Researcher: The target is a type II toxin-antitoxin system RelE/ParE family toxin from Bacillota.

Target sequence: MMDTFSVVFYETLSGDKPAKVFLNELSDKQRAKTIRDLKILELYGNRLREPQSKYLEEGIYELRTKQGSNISSILYFFFVGKCIVLTNGFVKKSMKTPKDAITLAVKYKKDYIERYR

Starting binder: MFEIDKEKVKKLVEEAKKSPEAAEEAAKGLLELLEEYAKKLKEEGKEVSVFAEYDPEFNLMVVGGIPDEIEDPLFDIIIKKLKENQ

Predicted starting complex, target first:
């Protein structure tokens, strides 16, 4: 059996899935290409490298998807059992990843680890 | 120059609308078309690794591993056909 990763959405206590909400807010084409890249992430896991994936801080990685002049980003972390947890997303306005988005992803990671151990 | 048969793509996407099982089967058919394309590029000395999958969570067929100029029109077809009569 292929030893691939599982991609899941982090879910808040209220039942919201921030990364899924973000995906549903994208244009049809941006969403399709981001989902394509999520499938690639499932296959490659921790082997995925720049420019598609970039390590940020505190175990948070960024998956970047280009469509035309737009870049969508999904933040994620690795969890036990070859699991990739998608925390949140944003449309990139500049080359820098927003600090607020990183801070939020770290918060969600800590919450997930506390809840889903 | 090899081209992917867009009429076959349209037919596969139309079949995919019938059920989740039909969508999975259609994705296999789409993969076969992409593999034929990849095989011909490989005969020209180009390395191409392709995939096609149905994602039931988003009700979407996705393709990858092909050049952007080939891939982009396929996404247009897939998205348009899936939205027809929805």
């Amino acid at each position: 059996m292929m030893d691939t990763f599982s991609v899941v959405f982090y879910e808040t206590l209220s039942g919201d899935k921030p990364a899924k909400v973000f995906l549903n807010e994208l244009s049809d084409k941006q969403r399709a290409k981001t989902i394509r890249d999520l499938k690639i992430l499932e296959l490659y896991g921790n082997r995925l490298r720049e420019p598609q994936s970039k390590y940020l801080e505190e175990g948070i990685y960024e998956l970047r998807t280009k469509q035309g002049s737009n870049i969508s980003s999904i933040l994620y972390f690795f969890f036990v059992g070859k699991c990739i947890v998608l925390t949140n997303g944003f449309v990139k306005k500049s080359m820098k990843t927003p600090k607020d988005a990183i801070t939020l992803a770290v918060k969600y990671k800590k919450d997930y680890i506390e809840r889903y151990r | 120059m090899f081209e992917i048969d867009k009429e076959k793509v349209k037919k596969l996407v139309e079949e995919a609308k019938k059920s989740p099982e039909a969508a999975e089967e259609a994705a296999k058919g789409l993969l076969e078309l992409l593999e034929e394309y990849a095989k011909k590029l490989k005969e020209e000395g180009k390395e191409v690794s392709v995939f096609a999958e149905y994602d039931p969570e988003f009700n979407l067929m996705v393709v990858g591993g092909i050049p952007d100029e080939i891939e982009d029109p396929l996404f247009d077809i897939i998205i348009k056909k899936l939205k027809e009569n929805q």

Modeller: All structures and binding effects here come from prediction rather than measurement.

Researcher: What does p.Glu57Asp do in the binder's loop?

Modeller: Computed binding is essentially unchanged, so the starting binder remains the parent sequence. Glu57 touches target Phe9 and forms a salt bridge with Lys20, whereas the shorter aspartate only grazes that lysine. Those contacts appear dispensable.

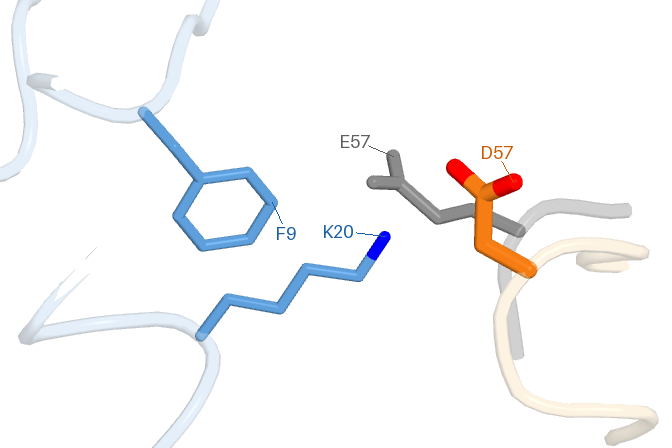
Binder p.Glu57Asp near Phe9 and Lys20, with the old side chain gray, the new one orange and target residues blue. These views use one predicted model apiece and draw its polar contacts as dashes; the discussion ignores those that don't recur across predictions.

Researcher: And p.Asp68Glu, in the third helix?

Modeller: It comes out ahead in the prediction and becomes the parent sequence. Asp68 has no steady target contact, but glutamate forms salt bridges with Lys33 and Arg36 on a target helix. One extra methylene probably brings the negative charge within reach.

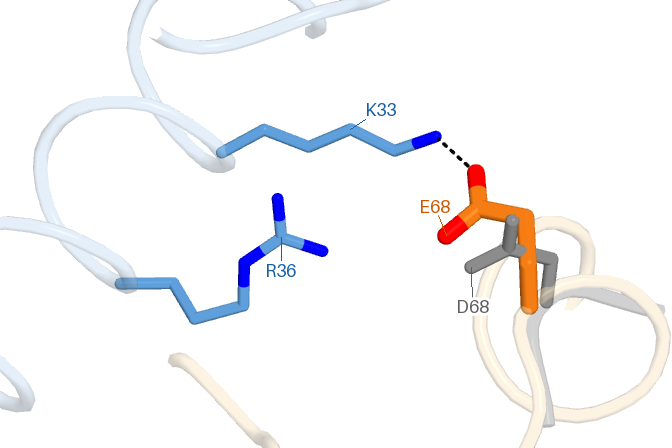
Binder p.Asp68Glu with target Lys33 and Arg36.

Researcher: What about p.Met1His?

Modeller: The prediction is about level, and methionine stays. Neither side chain makes lasting contact with the target from this end of the binder.

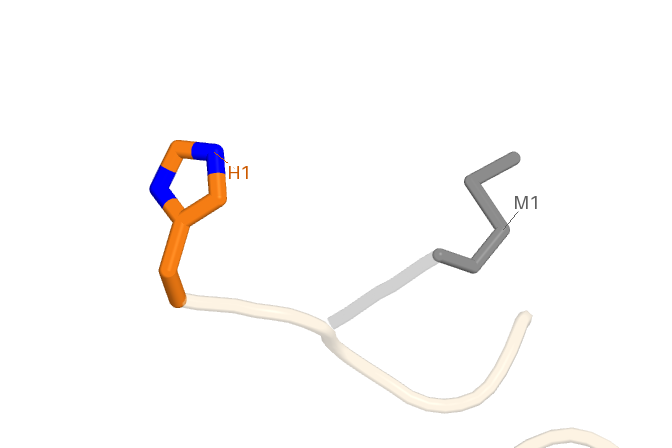
Binder p.Met1His, with the old binder laid onto the new pose and no target residue near enough to draw.

Researcher: How does p.Asp55Trp fare, in the first strand?

Modeller: Computed binding goes down sharply, and the design is dropped. Asp55 lies against target Ile35 and pairs with Lys39. Tryptophan may be too bulky here, though the complex is too uncertain to assign new contacts.

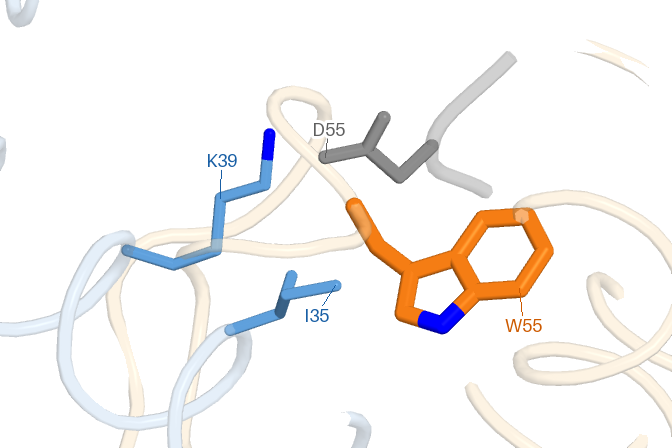
Binder p.Asp55Trp laid onto the earlier pose, with target Ile35 and Lys39.

Researcher: And p.Glu53Phe, on the same strand?

Modeller: This design is predicted to bind more tightly and is the new parent sequence. Glu53's salt bridge to target Lys39 gives way to a ring resting against Ile35 and Lys39. Binder Asp55 also loses its bridge to Lys39, so covering nonpolar surface, which includes lysine's hydrocarbon stem, seems worth more here than pairing charges.

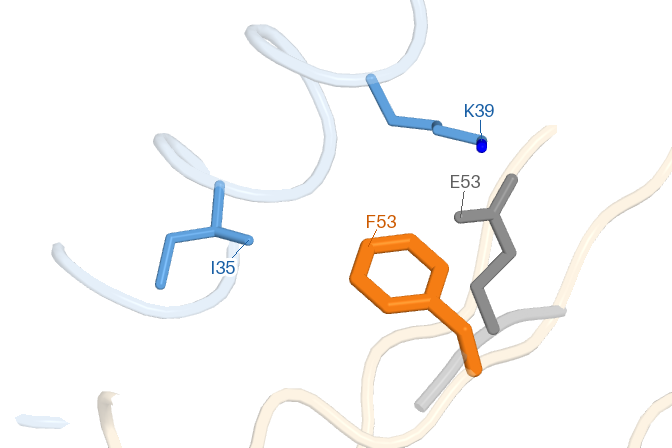
Binder p.Glu53Phe with target Ile35 and Lys39.

Researcher: What happens with p.Phe51Lys?

Modeller: It comes out behind in the prediction, so phenylalanine stays. The ring lies across target Arg36, Lys39 and Ile40, while lysine only brushes Ile40 and Leu43. Losing that broad contact is the likely cost.

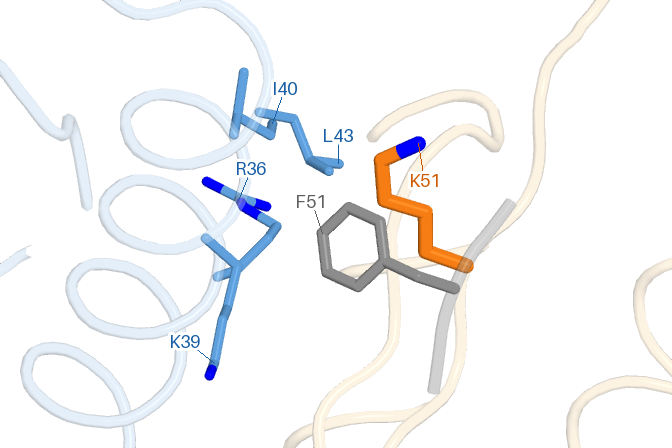
Binder p.Phe51Lys with target Arg36, Lys39, Ile40 and Leu43.

Researcher: What about p.Asp55Glu + p.Leu60Asp?

Modeller: Computed binding goes up, and both enter the parent sequence. Glu55 settles against target Ile35, which Asp55 only skims. In the second strand, Leu60's contacts with target Arg31 and Ala32 give way to an aspartate that pairs with Arg31 and touches Ile35. Either replacement could be responsible, or both.

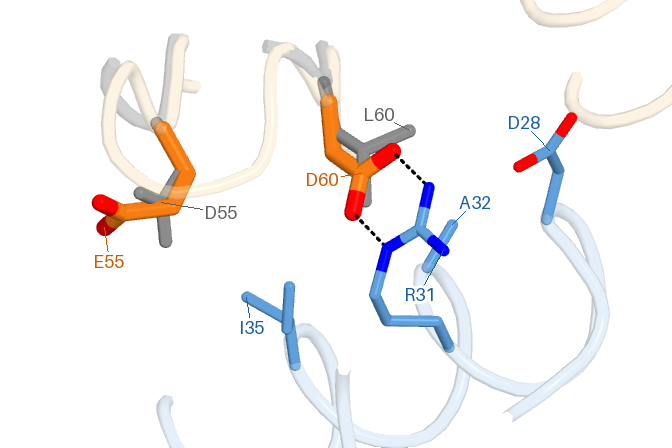
Binder p.Asp55Glu + p.Leu60Asp with target Asp28, Arg31, Ala32 and Ile35.

Researcher: What does p.Glu57Asp do in this background?

Modeller: The predicted binding hardly moves, and glutamate stays. Aspartate still touches target Lys20 but loses the salt bridge, again suggesting that this pairing contributes little.

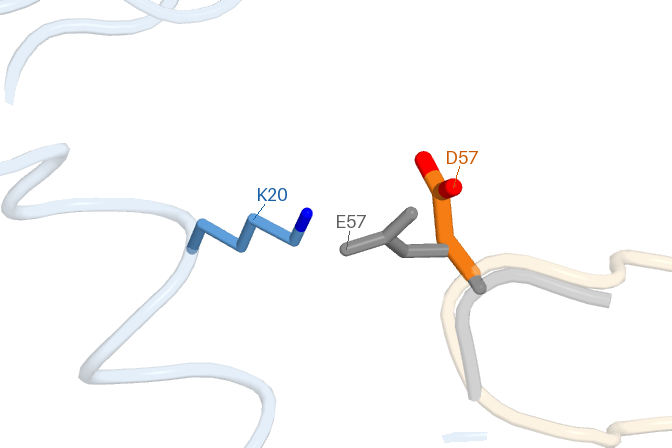
Binder p.Glu57Asp with target Lys20.

Researcher: And p.Asp76Lys, in the third helix?

Modeller: It is predicted to bind far more weakly and is set aside. Asp76 pairs with target Lys29, which the new lysine scarcely reaches. Binder Glu68 also loses both its salt bridges, so a positive charge facing this basic patch may unsettle the helix's wider fit.

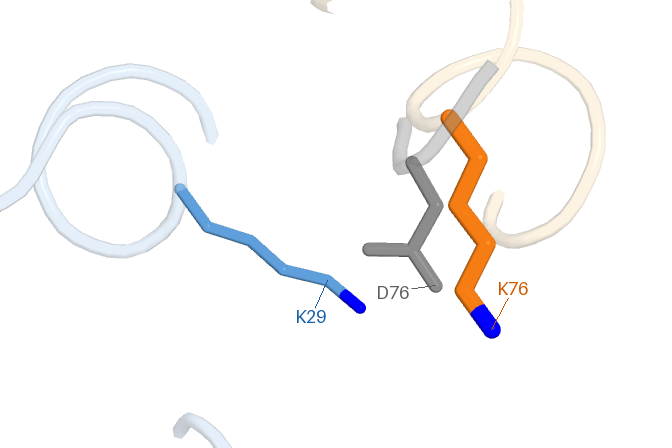
Binder p.Asp76Lys with target Lys29.

Researcher: How about p.Phe51Ile?

Modeller: This falls far behind the parent sequence in the prediction, with no dependable placement on the target. Hydrophobicity alone seems unable to replace the flat ring over target Arg36, Lys39 and Ile40. The contacts don't explain why isoleucine costs more than lysine.

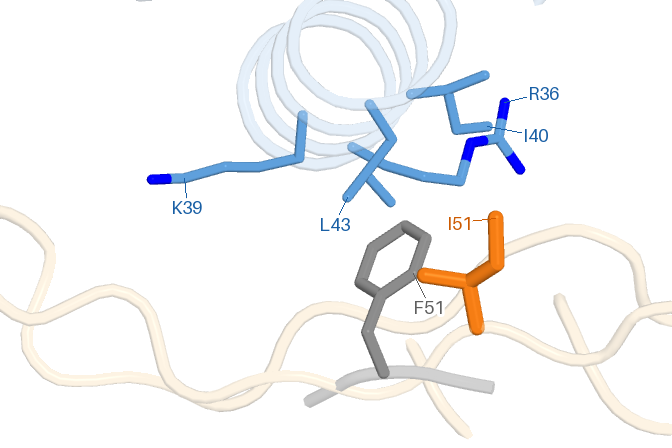
Binder p.Phe51Ile with target Arg36, Lys39, Ile40 and Leu43.

Researcher: What does p.Val63Leu change, in the second strand?

Modeller: Computed binding holds about steady, and valine stays. Both residues make only glancing contact with target Arg36, so the added carbon apparently finds nothing useful to cover.

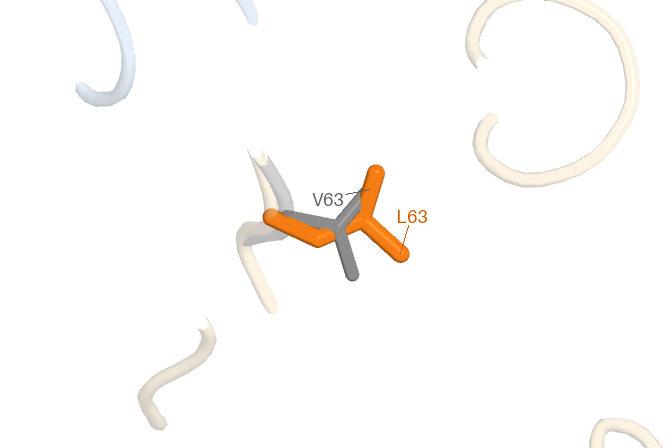
Binder p.Val63Leu, with no target residue near enough to draw.

Researcher: And next door, p.Gly64Trp?

Modeller: Computed binding goes down steeply, so glycine is retained. It sits just within reach of target Arg36, and the tryptophan design has no reliable bound arrangement. A large ring may crowd the interface or disturb the binder's strand.

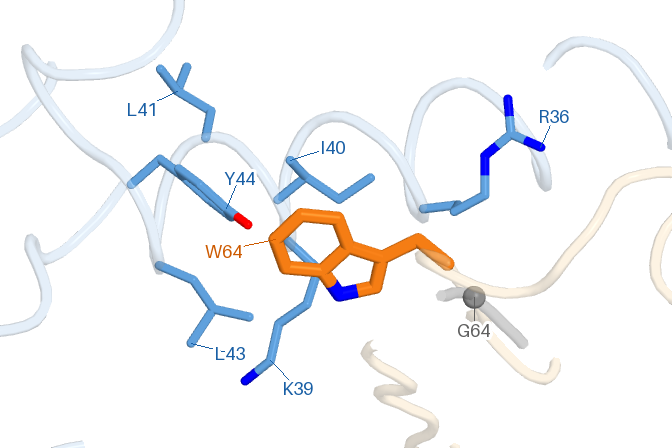
Binder p.Gly64Trp laid onto the earlier pose, with target Arg36, Lys39, Ile40, Leu41, Leu43 and Tyr44.

Researcher: What comes of p.Phe51Leu + p.Lys83Tyr?

Modeller: The pair is predicted to bind much more weakly, and neither is kept. It removes the ring over target Arg36, Lys39 and Ile40, plus a helix lysine that touches target Asp28 near the like-charged Arg31. The new contacts are uncertain. Earlier results make losing Phe51 a suspect, but the two effects cannot be separated.

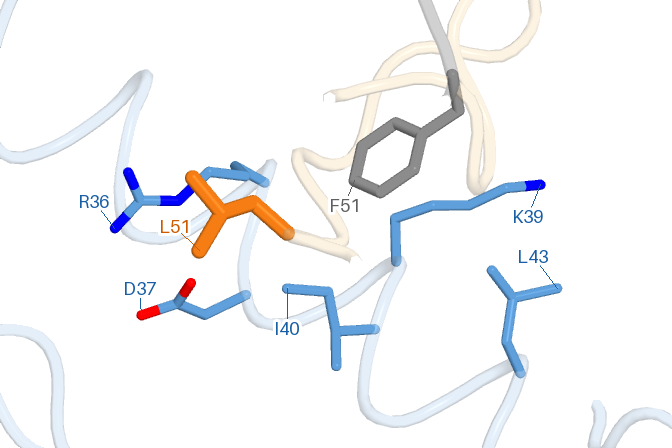
Binder p.Phe51Leu laid onto the earlier pose, with target Arg36, Asp37, Lys39, Ile40 and Leu43.

Researcher: And p.Phe75Tyr, in the third helix?

Modeller: It roughly ties with the parent sequence in the prediction and is not adopted. Both rings cover target Ala32 and Lys33, with tyrosine touching Lys29 instead of Arg36. The hydroxyl seems tolerated without adding much.

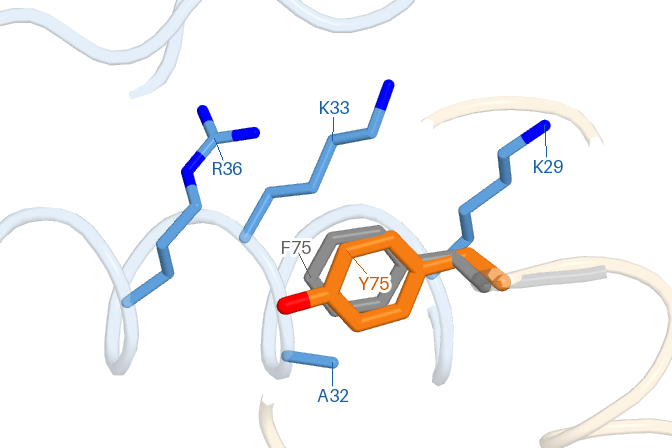
Binder p.Phe75Tyr with target Lys29, Ala32, Lys33 and Arg36.

Researcher: What about p.Val62Phe + p.Ile79Thr?

Modeller: Computed binding goes down a long way, and both are discarded. In the second strand, Val62 meets target Ile35 and Arg36, whereas phenylalanine meets Ala32 and Ile35. On the helix, threonine keeps Ile79's contact with target Asp28 but loses Lys29. Binder Asp60 also loses its bridge to target Arg31. Either replacement might be to blame.

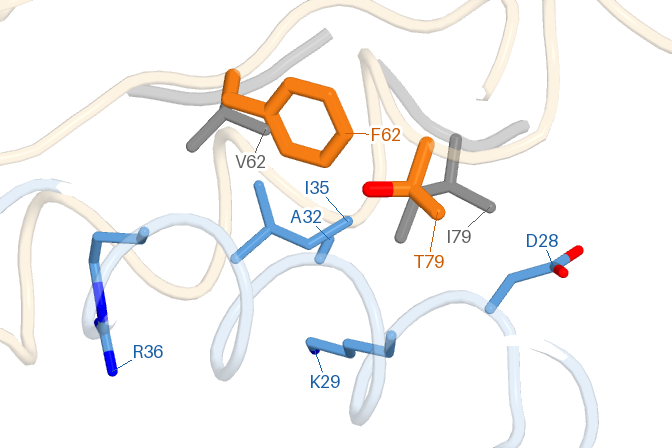
Binder p.Val62Phe + p.Ile79Thr with target Asp28, Lys29, Ala32, Ile35 and Arg36.

Researcher: And p.Val62Tyr alone?

Modeller: It comes out far behind in the prediction, leaving valine in place. Tyrosine likewise trades target Arg36 for Ala32, while binder Asp60 loses target Arg31 and Ile35. The shared pattern suggests that a ring here displaces neighboring contacts.

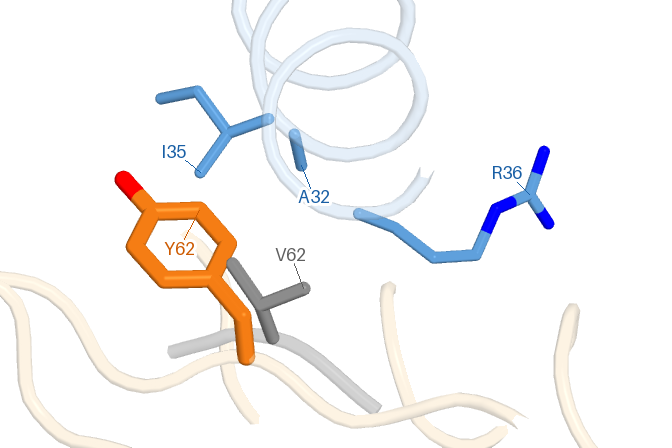
Binder p.Val62Tyr with target Ala32, Ile35 and Arg36.

Researcher: How does p.Ile79Val compare?

Modeller: There is no appreciable change in computed binding, and isoleucine stays. Valine preserves the contacts with target Asp28 and Lys29, so a slightly smaller nonpolar group appears sufficient.

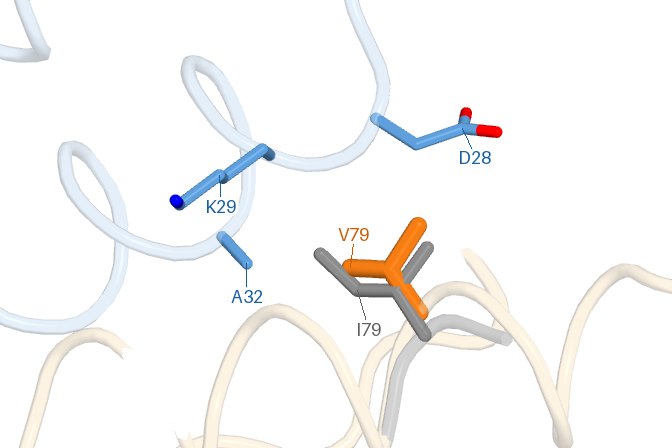
Binder p.Ile79Val with target Asp28, Lys29 and Ala32.

Researcher: What happens with p.Asp60Trp?

Modeller: The design is predicted to bind far more weakly, so aspartate remains. Tryptophan touches target Ala32 and Ile35 but cannot form the salt bridge to Arg31. Binder Phe53 loses target Ile35, and binder Phe58 loses Asn24 and Arg31, suggesting that bulk matters as well as charge.

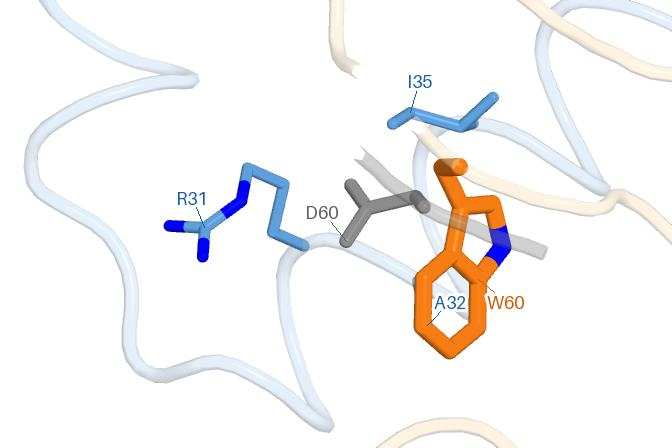
Binder p.Asp60Trp with target Arg31, Ala32 and Ile35.

Researcher: And p.Val63Thr + p.Glu71Leu?

Modeller: Computed binding goes down heavily, with no trustworthy model of the complex, and neither is kept. Val63 only skims target Arg36, while Glu71 forms a salt bridge to it from the third helix. Losing that charge could matter, as could making the strand more polar, but neither effect is isolated.

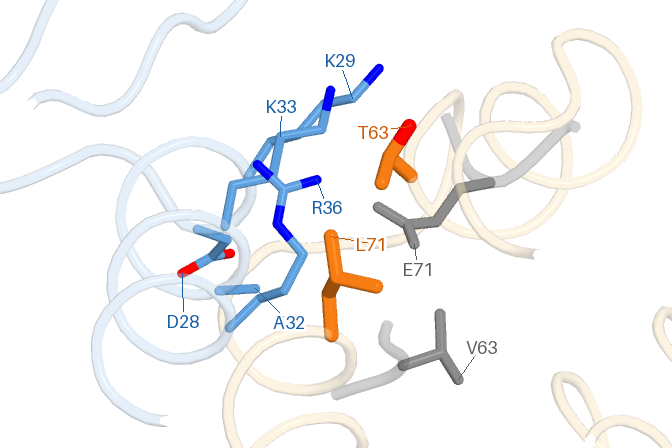
Binder p.Val63Thr + p.Glu71Leu laid onto the earlier pose, with target Asp28, Lys29, Ala32, Lys33 and Arg36.

Researcher: Which design is best overall?

Modeller: The one carrying p.Glu53Phe + p.Asp55Glu + p.Leu60Asp + p.Asp68Glu. It is predicted to bind far more tightly than the starting binder, with a confidently modelled interface.

Its sequence is: MFEIDKEKVKKLVEEAKKSPEAAEEAAKGLLELLEEYAKKLKEEGKEVSVFAFYEPEFNDMVVGGIPEEIEDPLFDIIIKKLKENQ

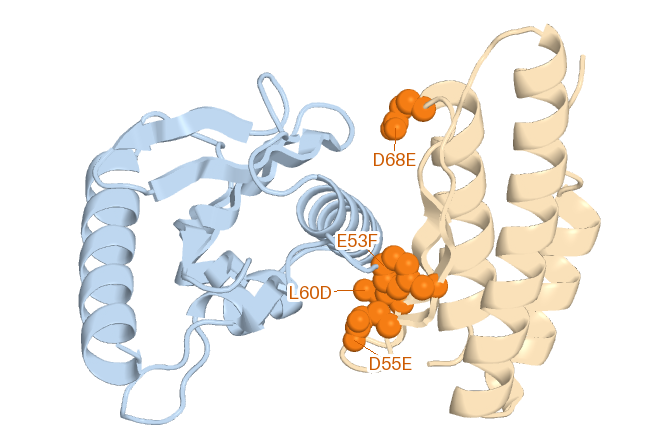
The whole final complex, with the target pale blue, the binder pale orange and side chains that differ from the start as orange spheres.

Researcher: What does this target want from a binder?

Modeller: The predictions favor nonpolar cover for the target's helical surface around Ala32, Ile35 and Ile40, with acids facing the adjoining basic residues. On the binder's strands, that means phenylalanine at 51 and 53 and a compact valine at 62, alongside Glu55 and Asp60, whose benefit is seen only as a pair. Binder Phe58 adds broad contact from the loop, though it is never varied.

On the binder's third helix, the predictions favor a glutamate at 68, long enough to reach target Lys33 and Arg36, and an acid at 76 facing Lys29. Binder Glu71 and Asp72 extend that charge pairing, though their individual worth is untested. Position 75 accepts phenylalanine or tyrosine, and 79 isoleucine or valine, while modest changes at 1, 57 and 63 matter little.

The replacements to avoid, on these predictions, are those that remove the ring at binder position 51, put a positive charge at 76, or introduce bulky aromatics at 55, 60, 62 or 64.